Engineer: The binder covers an exposed strand and the neighboring helical surface of a bacterial cytotoxin.

The target sequence is: MLEFAFTRSFQKSLKRLHSHEKVAIQREVDSFMLAMDVRQVPTGFGLKKLGSDLWEFRADLPIRVLFQWDKRTITFLFVGNHNEVQRFLKHYQ

The starting minibinder, 93 residues long, is: PLSEKVQRVIREVVAKYEPEMKARVLEEAFRINPAEGKYYLDFSLAVRIVRGYLDEFVSEKGERLTRREYAQVLQGLSHVAFDAVVKVIANSD

Backbone model:
Amino acid sequence: MLEFAFTRSFQKSLKRLHSHEKVAIQREVDSFMLAMDVRQVPTGFGLKKLGSDLWEFRADLPIRVLFQWDKRTITFLFVGNHNEVQRFLKHYQ
Amino acid sequence: PLSEKVQRVIREVVAKYEPEMKARVLEEAFRINPAEGKYYLDFSLAVRIVRGYLDEFVSEKGERLTRREYAQVLQGLSHVAFDAVVKVIANSD
């Protein structure tokens, strides 16, 4: 049974997106949560492991959603383009 | 692709229950941990709430759904209900 958490950094980065990007990412995050619950990770998400518990997925936009996956908890950390994600990761460790 | 029957049932449940369903998901399954500054979604409870409204609709209307149709409707309704969660996150201070 999965639990989903959303950090302040995810909230802030989501709020900075343009309106159409925000709507698209909201939709993709909802779809991701539903897919993960049934353990059917669709190939369209572009799921990529970045570290031991650290992951990203991509929507159809050049925007990535960064999350931590630890056992039964998925914590959404940040959303942004490649450069913004790399910058975030430097400070996140 | 979803059948016309599945799409109709989703639309009718949404038309009747959407505000209540979203409100209950936000009130009962969505939490804030102020110490961590994080939001949590109890996904299992959120899906159970949505299923309750689908079951009520099915009972009241005498609607008959196959197991596959029921799962498809539940997934569609969950997607609609969870939109409220991500919108709150995106629009909160």
């Amino acid at each position: 049974m999965l639990e989903f958490a959303f950090t302040r950094s995810f909230q802030k980065s989501l709020k900075r997106l343009h309106s159409h990007e925000k709507v698209a990412i909201q939709r993709e995050v909802d779809s991701f949560m539903l897919a993960m619950d049934v353990r059917q990770v669709p190939t369209g998400f572009g799921l990529k492991k970045l570290g031991s518990d650290l992951w990203e997925f991509r929507a159809d936009l050049p925007i990535r959603v960064l999350f931590q996956w630890d056992k039964r908890t998925i914590t959404f950390l940040f959303v942004g383009n490649h450069n913004e994600v790399q910058r975030f990761l430097k400070h996140y460790q | 692709p979803l059948s016309e029957k599945v799409q109709r049932v989703i639309r009718e449940v949404v038309a009747k229950y959407e505000p209540e369903m979203k409100a209950r998901v936000l009130e009962e399954a969505f939490r804030i941990n102020p110490a961590e500054g994080k939001y949590y979604l109890d996904f299992s409870l959120a899906v159970r709430i949505v299923r309750g409204y689908l079951d009520e609709f099915v009972s009241e209307k005498g609607e008959r759904l196959t197991r596959r149709e029921y799962a498809q409707v539940l997934q569609g309704l969950s997607h609609v209900a969870f939109d409220a969660v991500v919108k709150v996150i995106a629009n909160s201070d």

How do they fit together?

Analyst: The structures and binding changes here are all computed predictions, not measurements. The binder's second strand pairs with the target strand at F4 and F6. Its second helix meets target M33 and D37, while its third runs from target L34 past D30 and Q26 toward Q11.

Engineer: What does D93M do at the binder's tail?

Analyst: D93 makes a backbone hydrogen bond with target R8. The mutation is computed to be neutral, so the start remains the current lead. Methionine loses that bond and only grazes target Q11, while binder Y39 gains a hydrogen bond to Q11, possibly compensating.

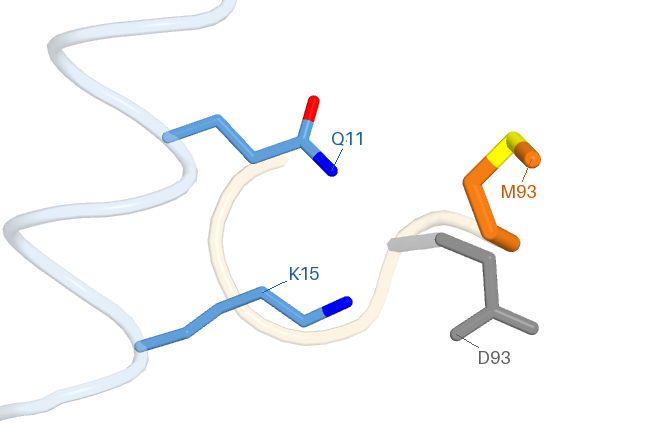
D93M is shown near target Q11 and K15, with the old side chain gray, the new one orange and target residues blue. Dashes in these pictures mark polar contacts in a single prediction; some don't hold up in repeat predictions, and the text doesn't count them.

Engineer: And F43I, in the second helix?

Analyst: F43 rests against target F4, M33, L34 and D37. Predicted binding is essentially unchanged, and phenylalanine stays. Isoleucine keeps all those neighbors except L34, suggesting that this largely hydrophobic patch does not require a ring.

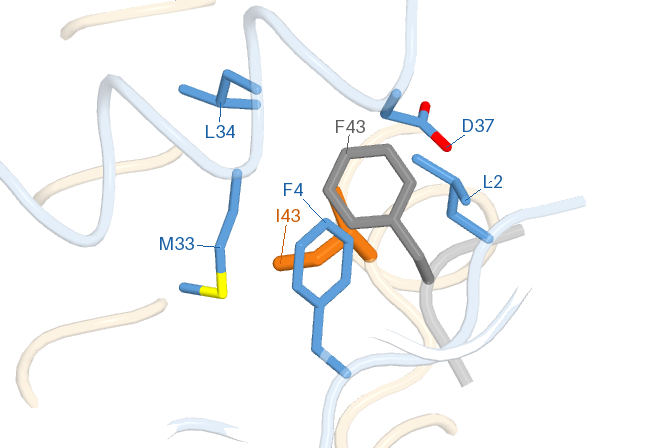
F43I is shown with target L2, F4, M33, L34 and D37.

Engineer: What about Y39F, on the pairing strand?

Analyst: Y39 lies against target F6, and their backbones are hydrogen bonded. This variant is computed to be favorable and becomes the current lead. Phenylalanine keeps both interactions and also reaches target Q11, although binder H79 loses its hydrogen bond to target S31. Removing the hydroxyl may let the ring settle more comfortably.

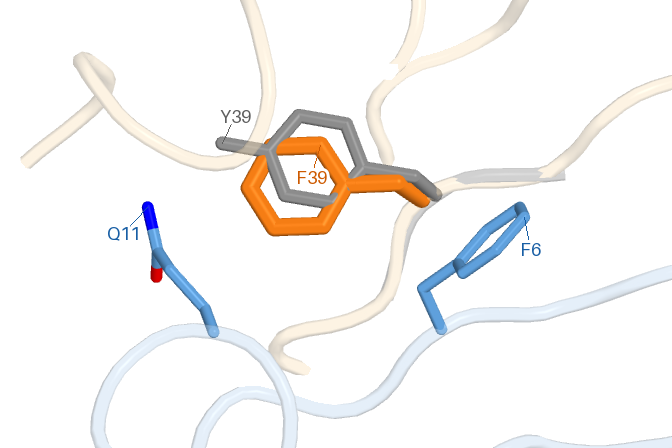
Y39F appears beside target F6 and Q11.

Engineer: How does I89E fare, in the third helix?

Analyst: I89 touches target F6 and Q11, with a backbone hydrogen bond to the latter. The computed effect is neutral, so isoleucine stays. Glutamate forms a salt bridge with target K15, and the binder shifts, rearranging contacts elsewhere. These new interactions may offset the lost packing.

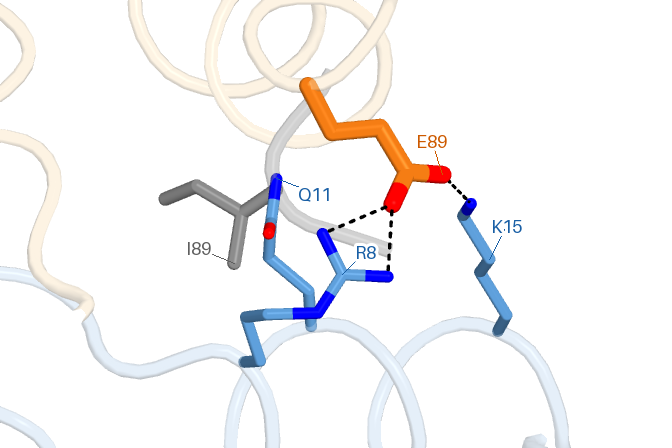
I89E is shown with target R8, Q11 and K15, the old binder laid onto the new pose.

Engineer: What happens with F82Y, on the same helix?

Analyst: F82 sits against target D30 and L34. The mutation is computed to be unfavorable and is set aside. Tyrosine stays beside D30 but trades L34 for target M33. Its hydroxyl may be costly to bury at this partly hydrophobic site.

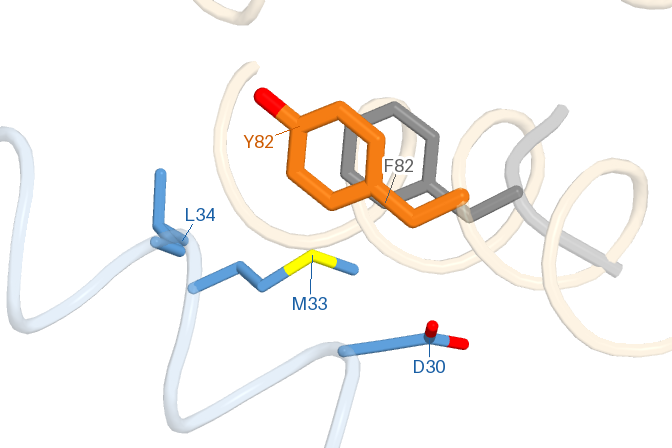
F82Y is drawn with target D30, M33 and L34.

Engineer: And L41I, back on the strand?

Analyst: L41 pairs its backbone with target F4 and leans on target M33. Here the prediction is unfavorable, so leucine remains. Isoleucine preserves the pairing but contacts target F6 instead of M33. Branching closer to the backbone probably fits this space less well.

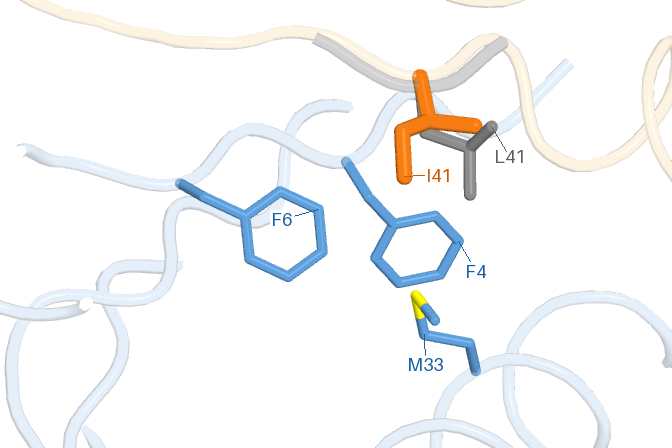
L41I appears among target F4, F6 and M33.

Engineer: What does H79Y do, in the third helix?

Analyst: H79 contacts target R27, D30, S31 and L34, hydrogen bonding to D30. The variant is computed to be about level with the current lead and is not kept. Tyrosine merely brushes R27 and D30, and the contacts do not explain why that loss costs so little.

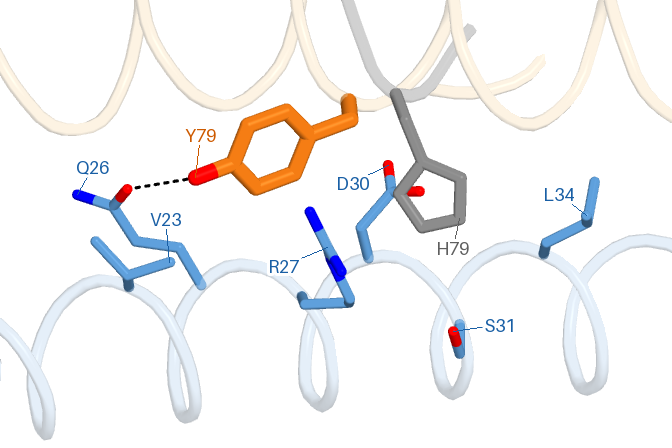
H79Y is shown with target V23, Q26, R27, D30, S31 and L34.

Engineer: How about V86E, farther along that helix?

Analyst: V86 rests on target Q26. The change is computed to be unfavorable and is dropped. Glutamate still touches Q26 but brings its negative charge close to target D30, so repulsion is the likely cause.

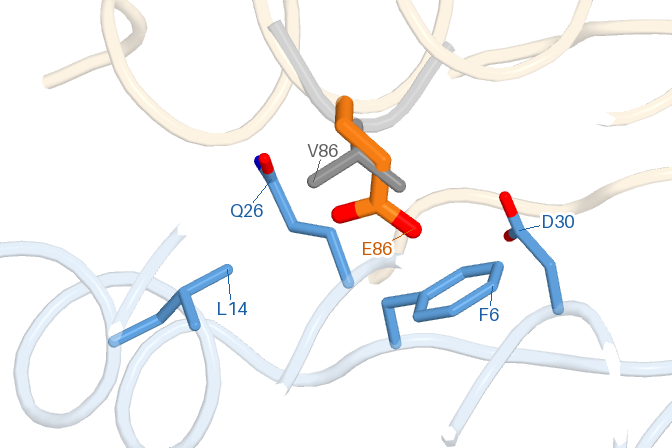
V86E is drawn with target F6, L14, Q26 and D30.

Engineer: And V86Y?

Analyst: Again the valine starts against target Q26. This mutation is computed to be strongly favorable, making Y39F/V86Y the current lead. Tyrosine lies along target Q26 and D30 and hydrogen bonds to D30, while binder D83 gains a salt bridge with target R27. The ring probably covers surface that valine cannot reach, and its hydroxyl offers the aspartate a donor where glutamate offers a like charge.

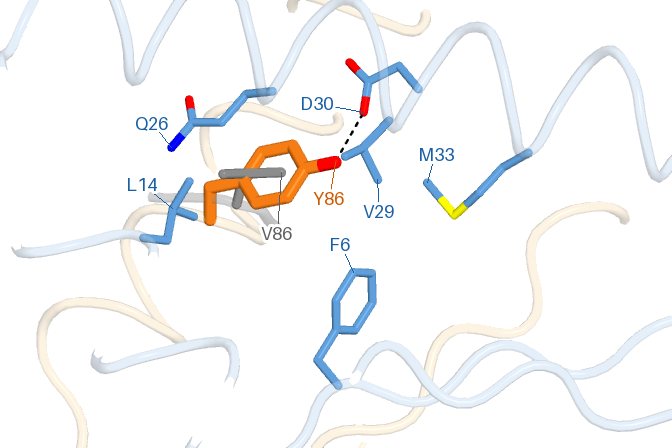
V86Y appears with target F6, L14, Q26, V29, D30 and M33.

Engineer: What does F82H do?

Analyst: In the current lead, F82 contacts target D30. The computed effect is unfavorable, and phenylalanine stays. Histidine keeps that contact and even adds a hydrogen bond to D30. Taken with F82Y, this suggests that a more polar ring does not repay the cost of shedding water here.

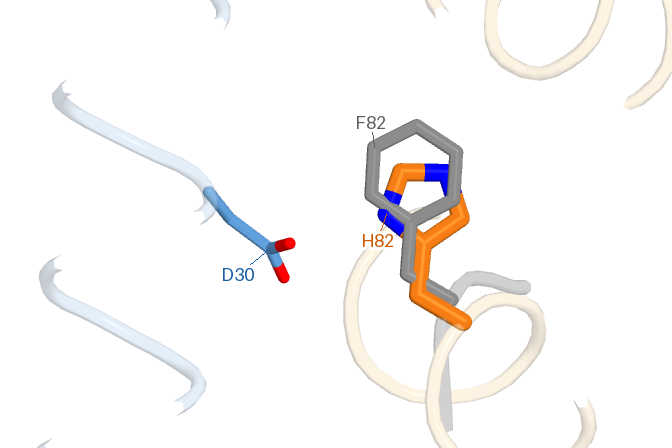
F82H is shown beside target D30.

Engineer: What about S44I, in the second helix?

Analyst: S44 touches target M1 and hydrogen bonds to target D37. The variant is computed to be strongly unfavorable and is discarded. Isoleucine still meets M1, and binder F82 gains contact with target M33, but the bond to D37 disappears. That aspartate probably prefers a small polar neighbor.

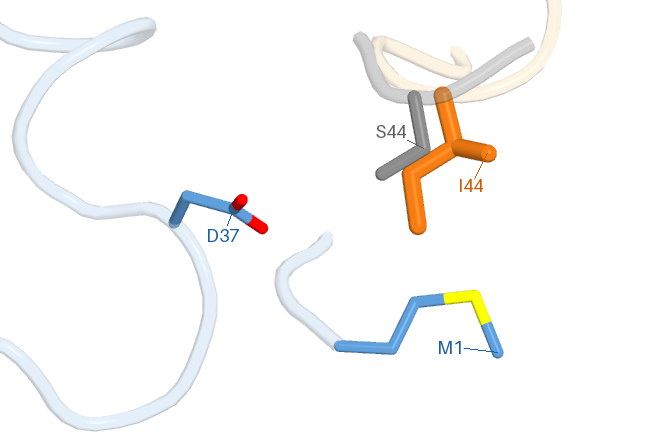
S44I is drawn with target M1 and D37.

Engineer: And D83L, in the third helix?

Analyst: D83 forms the salt bridge with target R27. Predicted binding holds about steady, so aspartate is retained. Leucine only skims target Q26. Binder Y86 gains contact with target F6, and binder A90 loses a backbone hydrogen bond to target K15. The bridge may be worth little overall, perhaps because the negative target D30 is also nearby.

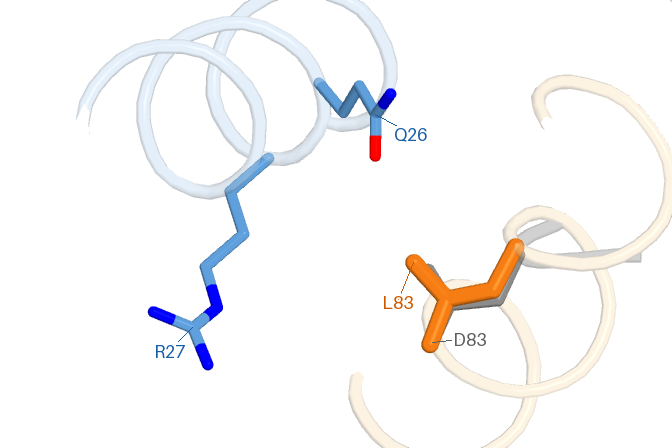
D83L appears near target Q26 and R27.

Engineer: How does I89H fare?

Analyst: I89 still nestles against target F6 and Q11, with its backbone bond to Q11. Histidine is computed to be highly unfavorable and is not adopted. It touches Q11 but loses F6 and that bond. Binder V85 and Y86 gain contacts, but the D83 salt bridge and the tail's backbone bonds to target Q11 and R8 vanish. The polar ring seems to unsettle this end of the helix.

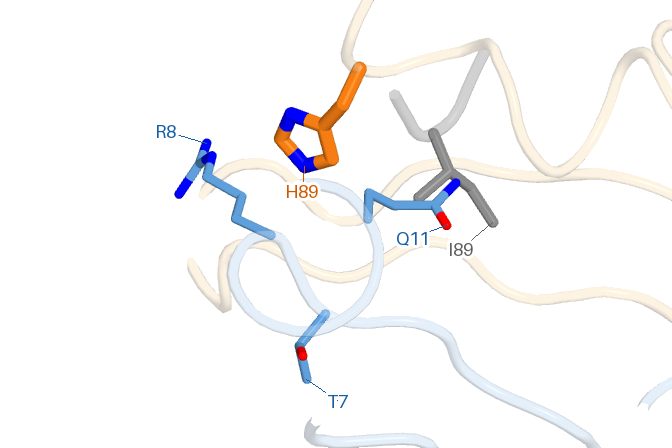
I89H is shown with target T7, R8 and Q11, the old binder laid onto the new pose.

Engineer: What happens with S44Y?

Analyst: Serine contacts target M1 and bonds to target D37. The prediction is unfavorable, so serine stays. Tyrosine keeps M1 but loses the D37 bond, amid mixed changes elsewhere. It has a hydroxyl too, but presumably holds it too far out to replace serine's.

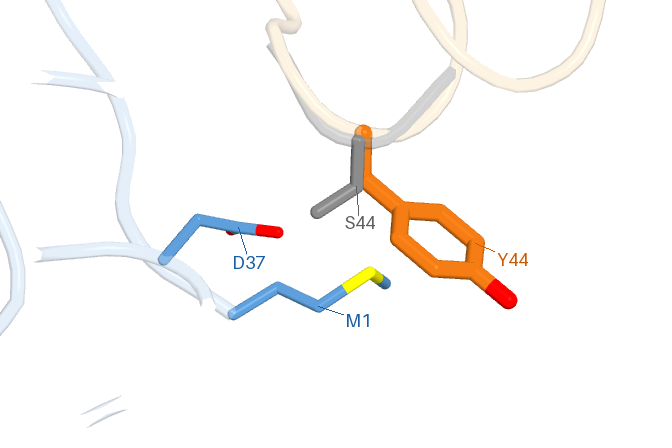
S44Y appears beside target M1 and D37.

Engineer: And L41M?

Analyst: Leucine pairs with target F4 and touches target M33. This mutation is computed to be unfavorable and is left behind. Methionine keeps both interactions and adds target F6, so the contacts alone do not explain it. Together with L41I, it suggests that leucine's particular shape matters.

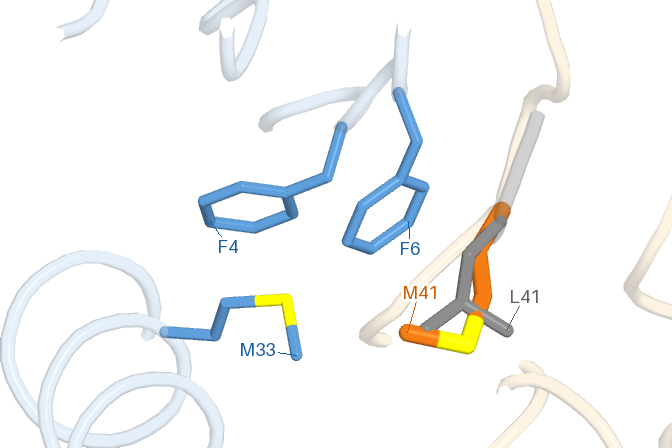
L41M is drawn among target F4, F6 and M33.

Engineer: What about I89R?

Analyst: Isoleucine spans target F6 and Q11. The computed result is strongly unfavorable, and the current lead stands. Arginine scarcely reaches Q11, and the same salt bridge and tail bonds disappear as with histidine. Lost packing is a likely cause, and a positive side chain cannot compensate by pairing with target K15 as glutamate does.

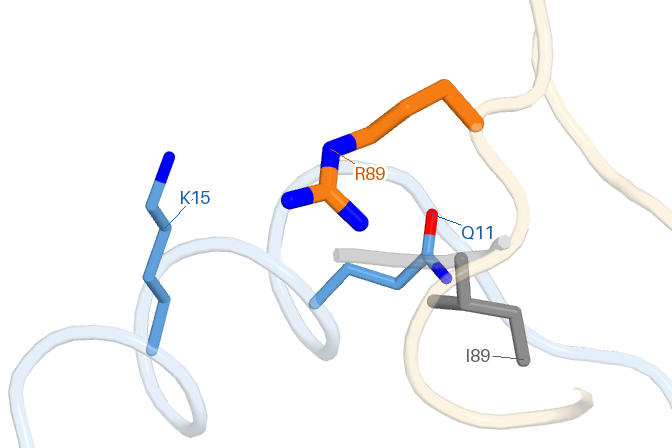
I89R is shown near target Q11 and K15.

Engineer: What does F43V do?

Analyst: F43 covers target F4, M33, L34 and D37. Valine is computed to be favorable and joins the current lead. It gives up only L34, which binder S78 and F82 now contact, and F82 also reaches M33. A smaller residue may let the third helix settle closer. Isoleucine's neutral result could reflect its extra bulk or the different design it sits in.

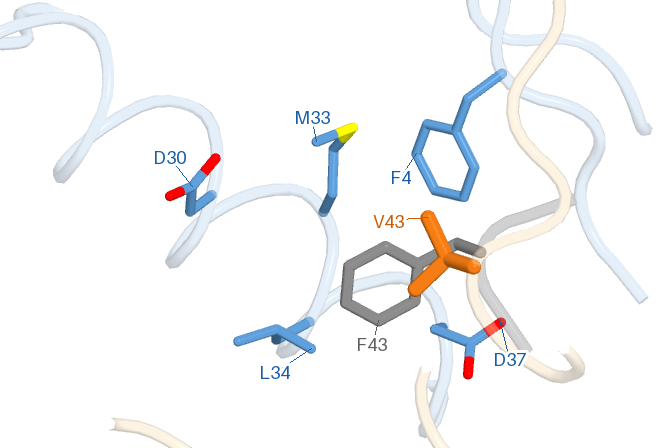
F43V appears with target F4, D30, M33, L34 and D37.

Engineer: How about D93K, at the tail?

Analyst: D93 now forms a salt bridge with target R8. Reversing the charge is computed to make no real difference, so aspartate stays. Lysine loses the bridge and just grazes R8, suggesting that this terminal charge pair contributes little.

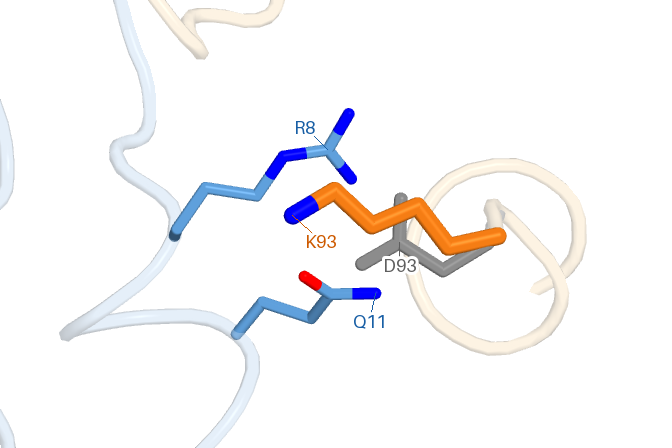
D93K is drawn near target R8 and Q11.

Engineer: And D93N?

Analyst: The aspartate again starts paired with target R8. This variant is computed to be neutral and is not carried forward. Asparagine has a backbone hydrogen bond to R8 in place of the bridge, consistent with a tolerant chain end.

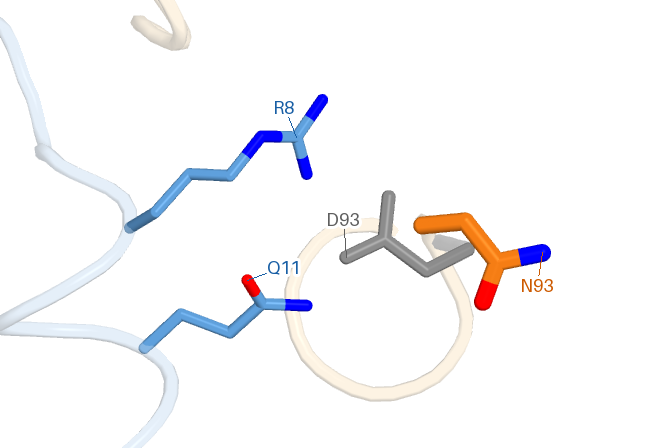
D93N is shown beside target R8 and Q11.

Engineer: Which design comes out best overall?

Analyst: Y39F/F43V/V86Y, which is computed to be strongly favorable relative to the start and has a confidently predicted interface.

Its sequence is: PLSEKVQRVIREVVAKYEPEMKARVLEEAFRINPAEGKFYLDVSLAVRIVRGYLDEFVSEKGERLTRREYAQVLQGLSHVAFDAVYKVIANSD

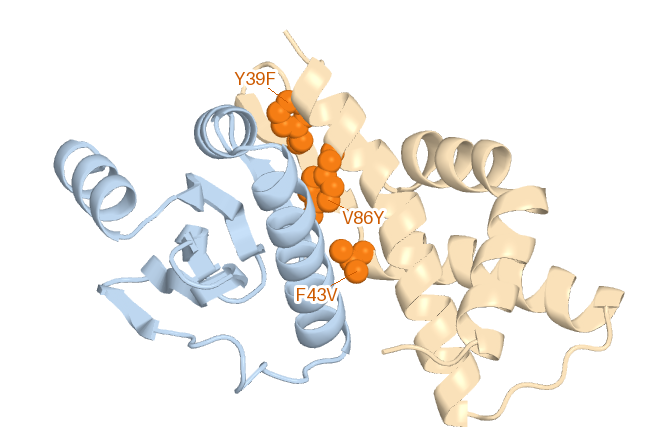
The whole final complex shows the target in pale blue, the binder in pale orange and the side chains of Y39F/F43V/V86Y as orange spheres.

Engineer: What does this target want from a binder?

Analyst: The predictions favor a strand paired with target F4 and F6, carrying phenylalanine at binder position 39 and leucine at 41. In the second helix, they favor a compact valine at 43 and a serine at 44 that can hydrogen bond to target D37. In the third, they favor a nonpolar ring at 82 over target M33 and L34, isoleucine at 89 against target F6 and Q11, and tyrosine at 86 bonded to target D30, which brings the largest predicted gain. Binder positions 79, 83 and 93 tolerate the replacements tried.

They argue against a negative charge at binder position 86, more polar rings at 82, larger side chains at 44, histidine or arginine at 89, and even the conservative swaps to isoleucine or methionine at 41.